Substitutions in a Minibinder Against a DUF600 Family Protein

The target is a DUF600 family protein from Salinimonas sediminis.

Target sequence: MNTMEKQIEILNKLANIMIESYNYKYHKLVCNFELDLEDESVGQEFYSVYDGRRSNLLLDDPDWIVSDLIFDLQNEMYLHTGGRWNAFTLTILQNGESSTDFKYG

Starting binder sequence: SPPPLLEVRYETTVKIDQEALNKLVERLEEALEEEYGLNVELSVKFFPKKDGSIALIITVWVFEGPATENASPEVVKEIIEDIIEDVIEEIEAQ

A model of the two together, with the target as the first chain:
């Protein structure tokens, strides 16, 4: 499996966790990830938006795999692009389309 | 939309599981909005650590509303911090 295929696989796993964590109507779901390389931890902020209103949520991640997925994604993208982002937003729209935003800084 | 009157940022470390963390977020919203009548937006960011602890960053943005009409920002901040501390203590005691 090449690095692009692995990146897509990781993104799909993250998106599925987000979708499975919320059982109500939404216009979008948003998860913000923030990497703390010193502590080897991943900050997580998850929320839904419906009619312009934000509702705070938690990802359903009893095995605590999300942090590992985020570090794996960062490493795969580094191997592919040479860049290392420190924050990442994954957005899922009500129609199932998703988008990513990586912050280098 | 109008900017918030006040931003309160509270950082702490807890040892609770995901179910308790869910209850913490629900209890914070209930206490801030229903019990105290504050017009707020809440953000909870968490960092699970290897030792099983969780670092929490709780941000509360306070908007105009009847409960804050005649209160100073300093008083509102103290009330919000006390609410956060009380909810965390309640959850940790379970």
């Amino acid at each position: 499996m090449n690095t692009m295929e692995k990146q897509i696989e990781i993104l799909n796993k993250l998106a599925n966790i987000m979708i499975e964590s919320y059982n109500y109507k939404y216009h979008k779901l948003v998860c913000n990830f923030e990497l703390d390389l010193e502590d080897e931890s991943v900050g997580q902020e998850f929320y839904s938006v419906y009619d312009g209103r934000r509702s705070n949520l938690l990802l359903d991640d009893p095995d605590w795999i999300v942090s590992d997925l985020i570090f794996d994604l960062q490493n795969e993208m580094y191997l592919h692009t040479g860049g290392r982002w420190n924050a990442f937003t994954l957005t899922i729209l009500q129609n199932g389309e998703s988008s990513t935003d990586f912050k280098y800084g | 939309s109008p900017p918030p009157l006040l931003e309160v940022r509270y950082e702490t470390t807890v040892k609770i599981d995901q179910e308790a963390l869910n209850k913490l977020v629900e209890r914070l919203e209930e206490a801030l909005e229903e019990e105290y009548g504050l017009n707020v937006e809440l953000s909870v960011k968490f960092f699970p650590k290897k030792d099983g602890s969780i670092a929490l960053i709780i941000t509360v943005w306070v908007f105009e509303g009847p409960a804050t009409e005649n209160a100073s920002p300093e008083v509102v901040k103290e009330i919000i911090e006390d609410i956060i501390e009380d909810v965390i203590e309640e959850i940790e005691a379970q």

All structures and outcomes here are computed predictions, with no experiment behind them.

Design 1. With p.Gln18Ile and p.Glu41Trp, the binder is predicted to hold the target less firmly. In the binder's first helix, Ile18 still touches target Trp64 but lacks the glutamine's hydrogen bond to the Asp61 backbone. In its second strand, Trp41 gives up a salt bridge to target Arg54 and finds no lasting partner. Either loss could be responsible, and the starting binder remains the incumbent, the best design so far.

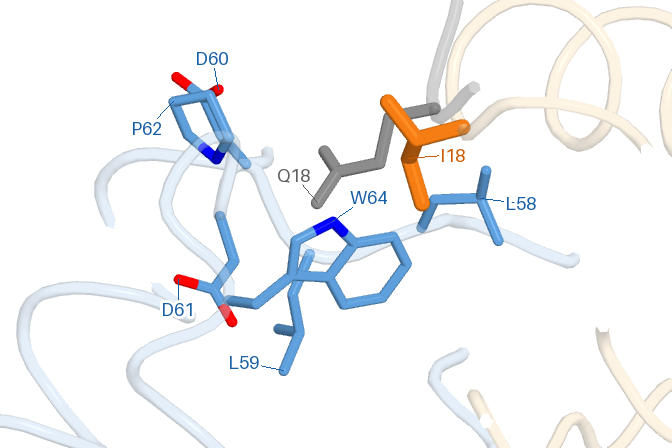
The p.Gln18Ile site near target Asp61 and Trp64, with the old side chain gray, the new one orange and target residues blue. Here and below, any dashes link polar atoms that lie close in one sampled model; the text goes by what most predictions agree on, which may be fewer bonds.

Design 2. Modelled in silico, p.Lys45Ser looks like a downgrade. Lys45, on the binder's second strand, pairs with target Glu34 and lies against Gly43 and Glu45. Serine, short and uncharged, only grazes this acidic patch, which probably explains the decline. The incumbent stands.

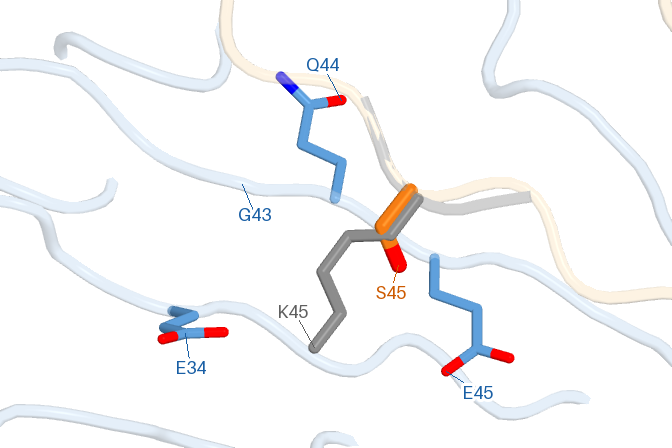
The p.Lys45Ser site with target Glu34, Gly43, Gln44 and Glu45.

Design 3. The binder with p.Lys45Ile and p.Lys50Asn should bind about as avidly as the incumbent, which stays. Ile45 preserves the packing on target Gly43 and Glu45 without the salt bridge, while Asn50, in a loop, loses the ion pair with target Glu40. Set beside serine, isoleucine suggests that packing at position 45 can matter as much as charge.

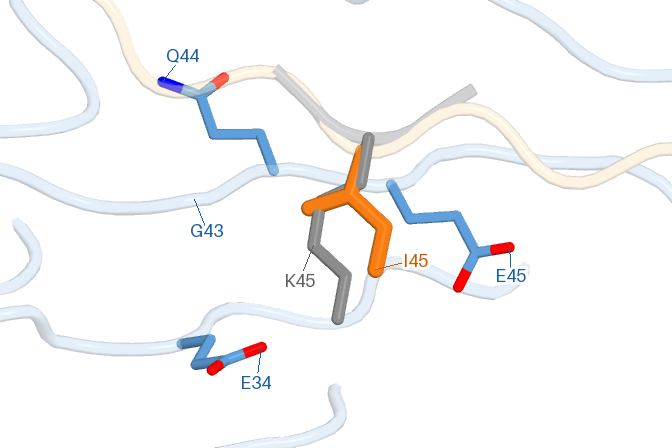
The p.Lys45Ile site with target Glu34, Gly43, Gln44 and Glu45.

Design 4. For p.Phe47Trp, the predicted change in binding is an increase. Phe47, on the second strand, rests on target Glu34, Asp36, Ser41, Val42 and Gly43. The larger indole covers the same surface and also reaches Leu35, plausibly fitting it more fully. Farther along, the backbone hydrogen bond to target Asn56 shifts from binder Leu42 to Val44. This design becomes the incumbent.

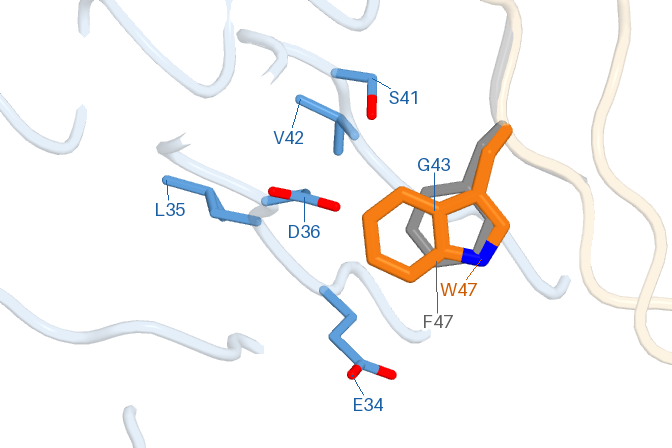
The p.Phe47Trp site with target Glu34, Leu35, Asp36 and Ser41 to Gly43.

Design 5. Together, p.Glu41Lys and p.Leu42Met reduce predicted affinity and are discarded. Glu41 lies against target Arg54, whereas lysine makes no stable contact, perhaps because like charges repel. Met42 gains a backbone hydrogen bond to target Asn56, but binder Val44 loses its own.

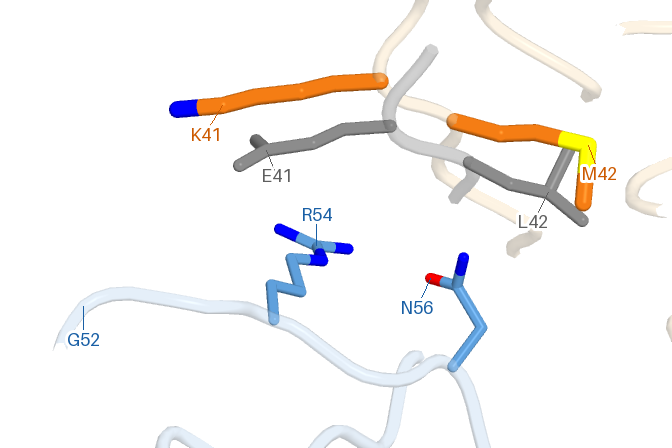
The p.Glu41Lys and p.Leu42Met sites with target Gly52, Arg54 and Asn56.

Design 6. With p.Lys49Pro, the modelled binder grips the target less firmly. Lys49, late in the second strand, forms a salt bridge with target Asp39 and a hydrogen bond with Ser41. Proline exchanges these for contact with target Trp64. Its rigid ring may also distort the strand, since binder Val44 loses its hydrogen bond to target Asn56. Lysine stays.

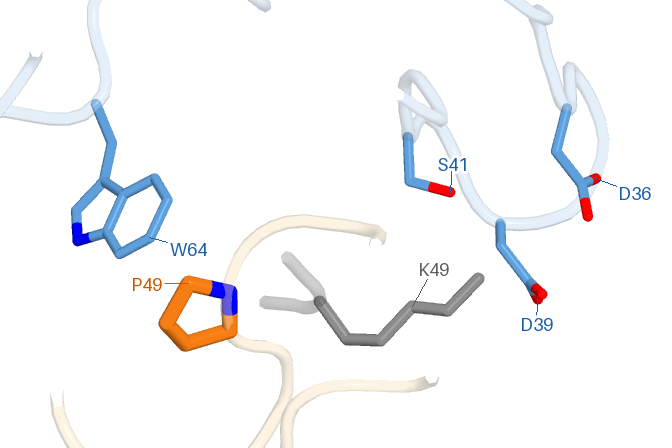
The p.Lys49Pro site with target Asp36, Asp39, Ser41 and Trp64.

Design 7. In silico, p.Lys45Arg looks like an even trade. Arginine keeps the salt bridge to target Glu34 and adds another to Glu45, but no longer lies against Gly43. The extra pairing may simply offset the lost packing, and the incumbent is unchanged.

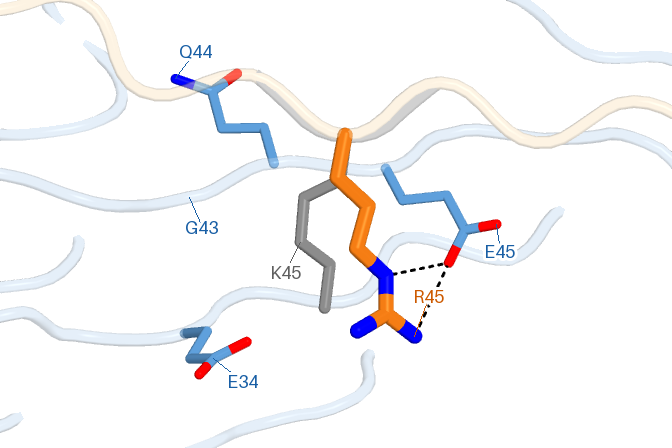
The p.Lys45Arg site with target Glu34, Gly43, Gln44 and Glu45.

Design 8. The binder with p.Leu21Val and p.Lys45His should bind far less avidly than the incumbent. In the first helix, the shorter Val21 scarcely reaches target Leu58. His45 touches target Glu45 but loses both Glu34 and Gly43, and binder Val44 lets go of target Asn56. Weakening helix and strand together may explain the large drop. Neither substitution is kept.

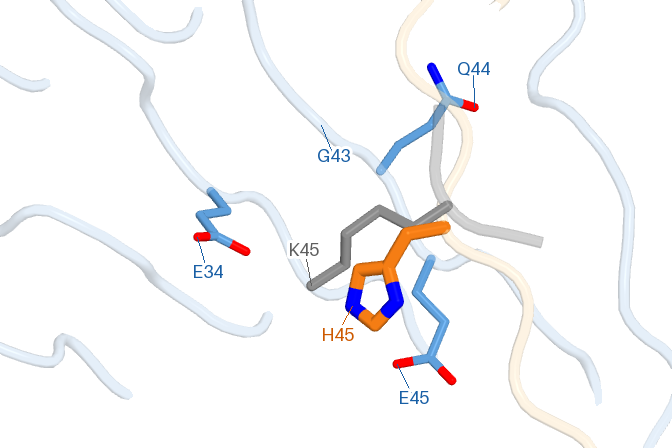
The p.Lys45His site with target Glu34, Gly43, Gln44 and Glu45.

Design 9. For p.Glu29Asn with p.Phe46His, the computed change in binding is negligible. Glu29, in the first helix, only brushes target Asn56, so little is at stake there. His46 retains the backbone pairing with target Gln44 and adds a hydrogen bond to that backbone, possibly compensating for the phenylalanine's lost contacts with Leu58 and Trp64. The incumbent stays.

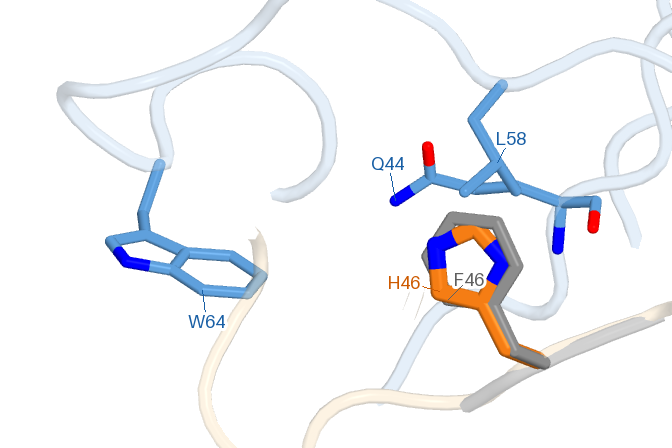
The p.Phe46His site with target Gln44, Leu58 and Trp64.

Design 10. The p.Leu42Met and p.Phe46Glu substitutions are jointly about neutral for predicted affinity and are not adopted. Methionine, like leucine, hardly meets target Arg54 or Asn56. Glu46 sheds the ring's packing but keeps the backbone pairing with target Gln44, suggesting that the main chain is what counts at this position.

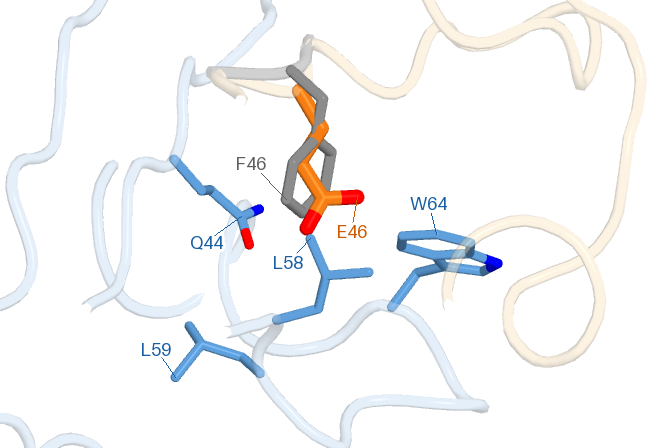
The p.Phe46Glu site with target Gln44, Leu58, Leu59 and Trp64.

Design 11. With p.Ala55Asp, the binder is predicted to hold the target more firmly. Ala55, on the third strand, has no lasting target contact. Aspartate brings a like charge near target Asp39, and binder Lys49 loses its polar bonds to target Asp39 and Ser41. Although binder Trp47 gains a hydrogen bond to the target Glu34 backbone, the contacts do not readily explain the improvement. This design becomes the incumbent.

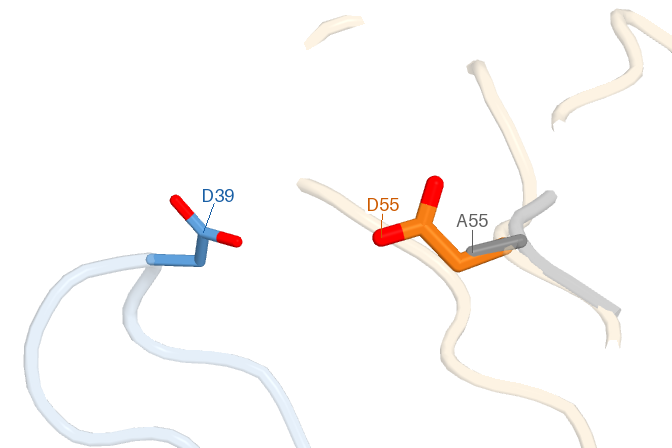
The p.Ala55Asp site with target Asp39.

Design 12. Tested in silico, p.Asn39Gln appears to make little difference. Asn39, early in the second strand, just grazes target Arg53, and the longer, equally uncharged glutamine settles on no partner. Asparagine stays.

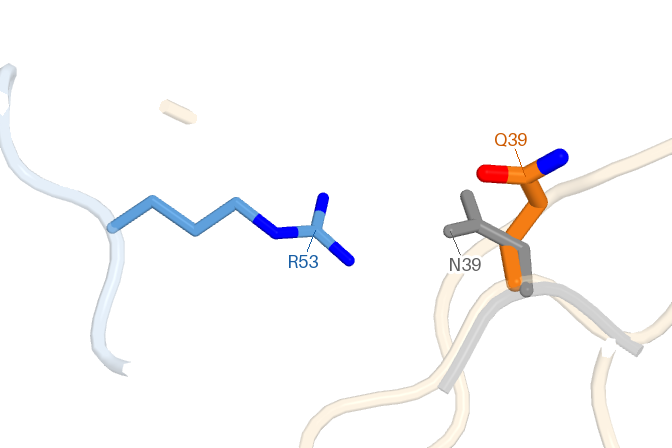
The p.Asn39Gln site with target Arg53.

Design 13. The binder with p.Leu42Val should bind less avidly than the incumbent. Both side chains make only glancing contact with target Arg54 and Asn56, so direct contacts do not explain the result. Binder Trp61 loses its packing on target Arg54, hinting at an indirect effect. Leucine stays.

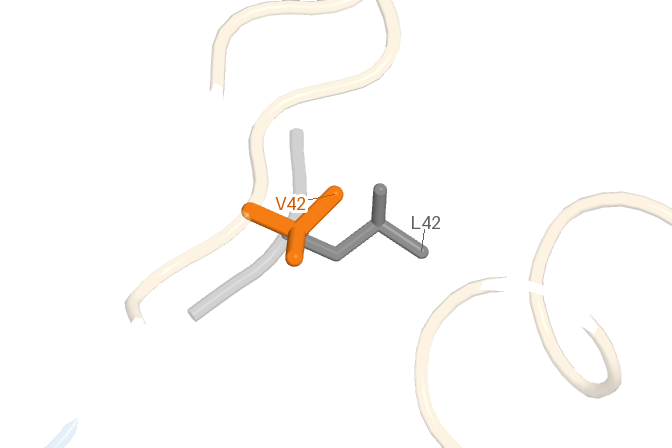
The p.Leu42Val site, with no target residue near enough to be drawn.

Design 14. For p.Trp47Tyr, the predicted change in binding is a decrease. Tyrosine still covers target Ser41 to Gly43, touches Asp36 and hydrogen-bonds to Glu34, but loses the indole's packing on Glu34 and its bond to that residue's backbone. As with phenylalanine, the smaller ring seems a poorer fit. Tryptophan stays.

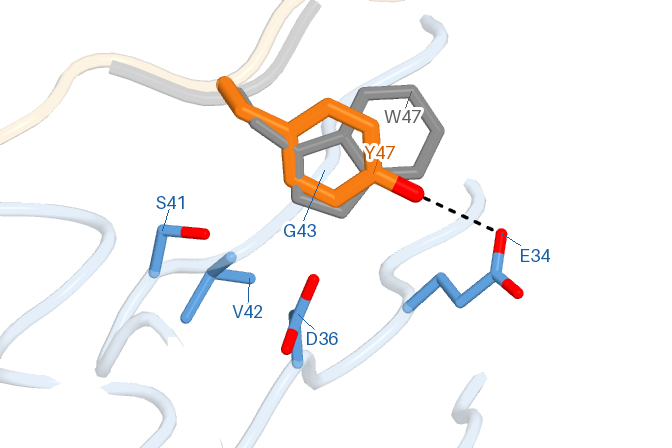
The p.Trp47Tyr site with target Glu34, Asp36 and Ser41 to Gly43.

Design 15. Together, p.Gln18Phe and p.Phe46His enhance predicted affinity. Phe18 gives up the hydrogen bond to the target Asp61 backbone but spreads across the loop from Leu59 to Pro62 and onto Trp64. His46 again trades hydrophobic packing for a hydrogen bond to the target Gln44 backbone. The broad aromatic contact is a plausible source of the gain, though neither substitution is tested alone. Both enter the incumbent.

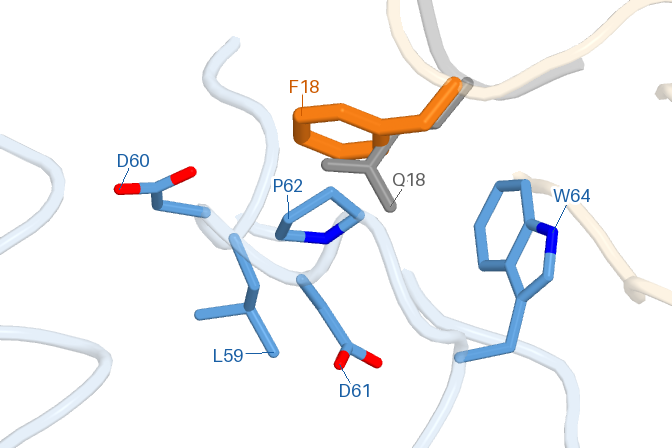
The p.Gln18Phe site with target Leu59 to Pro62 and Trp64.

Design 16. With p.Asn22Lys and p.Asn39Asp, the modelled binder holds the target more firmly. Lys22, in the first helix, rests on target Leu58 as asparagine does. Asp39 forms a salt bridge with target Arg53, which binder Phe63 now also touches. Charge pairing may supply what the neutral amides at position 39 lack, but Lys22 could contribute too. Both are carried forward.

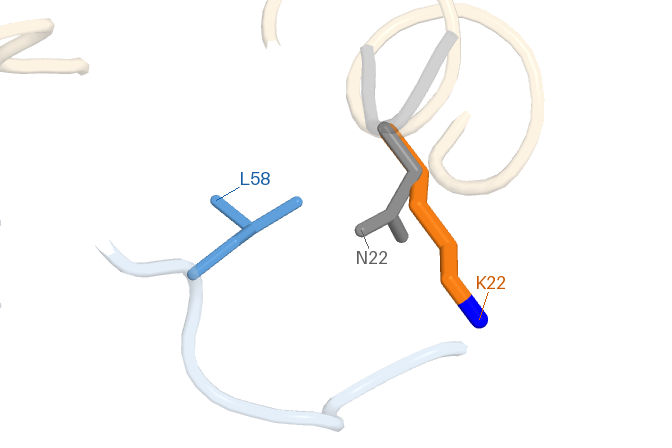
The p.Asn22Lys site with target Leu58.

Design 17. Modelled in silico, p.Val25Met looks like an upgrade. In the incumbent, Val25 of the first helix only skims target Asn56. The longer, flexible methionine reaches target Leu58, while binder Leu21 loses that contact. Methionine may cover this hydrophobic side chain better, and it is retained.

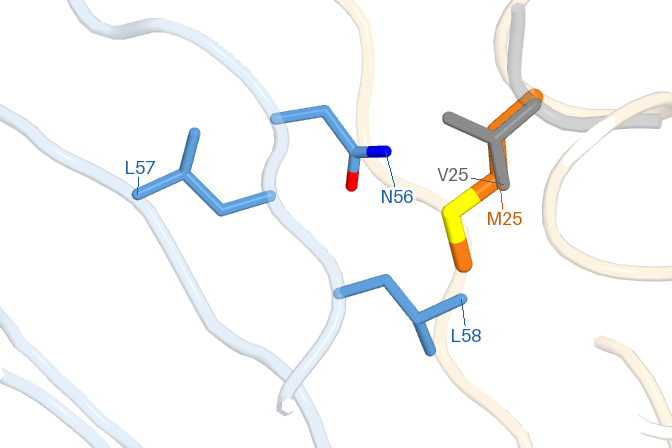
The p.Val25Met site with target Asn56, Leu57 and Leu58.

Design 18. The binder with p.Ser43Ala should bind about as avidly as the incumbent. Removing the hydroxyl from this second-strand residue costs a hydrogen bond to target Glu45, while binder Leu21 regains contact with target Leu58. The bond appears dispensable, but with no gain, serine stays.

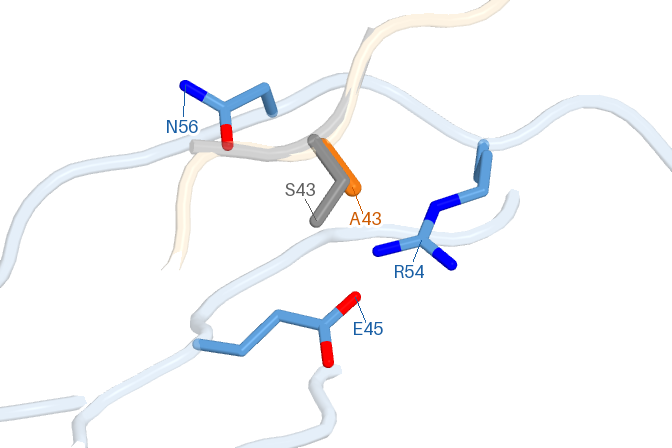
The p.Ser43Ala site with target Glu45, Arg54 and Asn56.

The best design overall is design 17, which carries p.Gln18Phe, p.Asn22Lys, p.Val25Met, p.Asn39Asp, p.Phe46His, p.Phe47Trp and p.Ala55Asp. It is predicted to bind far better than the starting binder, with a confidently modelled interface.

Final binder sequence: SPPPLLEVRYETTVKIDFEALKKLMERLEEALEEEYGLDVELSVKHWPKKDGSIDLIITVWVFEGPATENASPEVVKEIIEDIIEDVIEEIEAQ

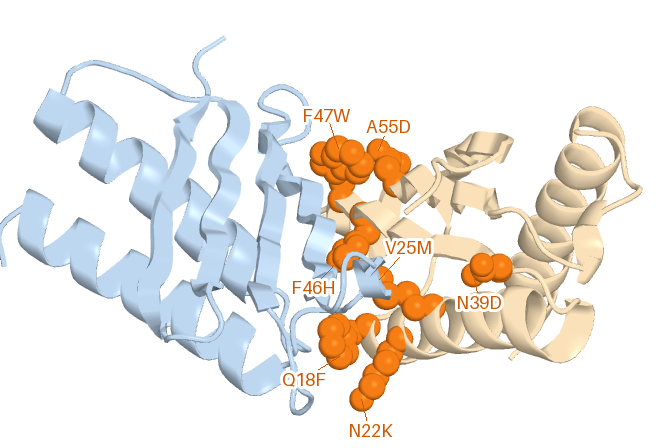
The final complex, with the target pale blue, the binder pale orange and side chains that differ from the start as orange spheres.

The predictions favor a binder whose second strand makes backbone hydrogen bonds to target Arg53, Asn56 and Gln44. Along that strand, they prefer tryptophan at position 47, over target Glu34 and Ser41 to Gly43, and a side chain at 45 that packs well or pairs with target Glu34, such as lysine, arginine or, in a paired substitution, isoleucine. Acidic residues at 39 and 41 suit target Arg53 and Arg54, while position 46 appears tolerant so long as its backbone pairing survives. From the helix, the models favor methionine at 25 against target Leu58 and, on evidence from a paired substitution, phenylalanine at 18 across the loop leading to Trp64. Aspartate at 55 is also favored, for unclear reasons.

The predictions argue against serine at binder position 45, valine at 42, a smaller ring at 47 and proline at 49. Less certainly, because each comes with another substitution, they also disfavor isoleucine at 18, valine at 21, histidine at 45, and tryptophan or lysine at 41.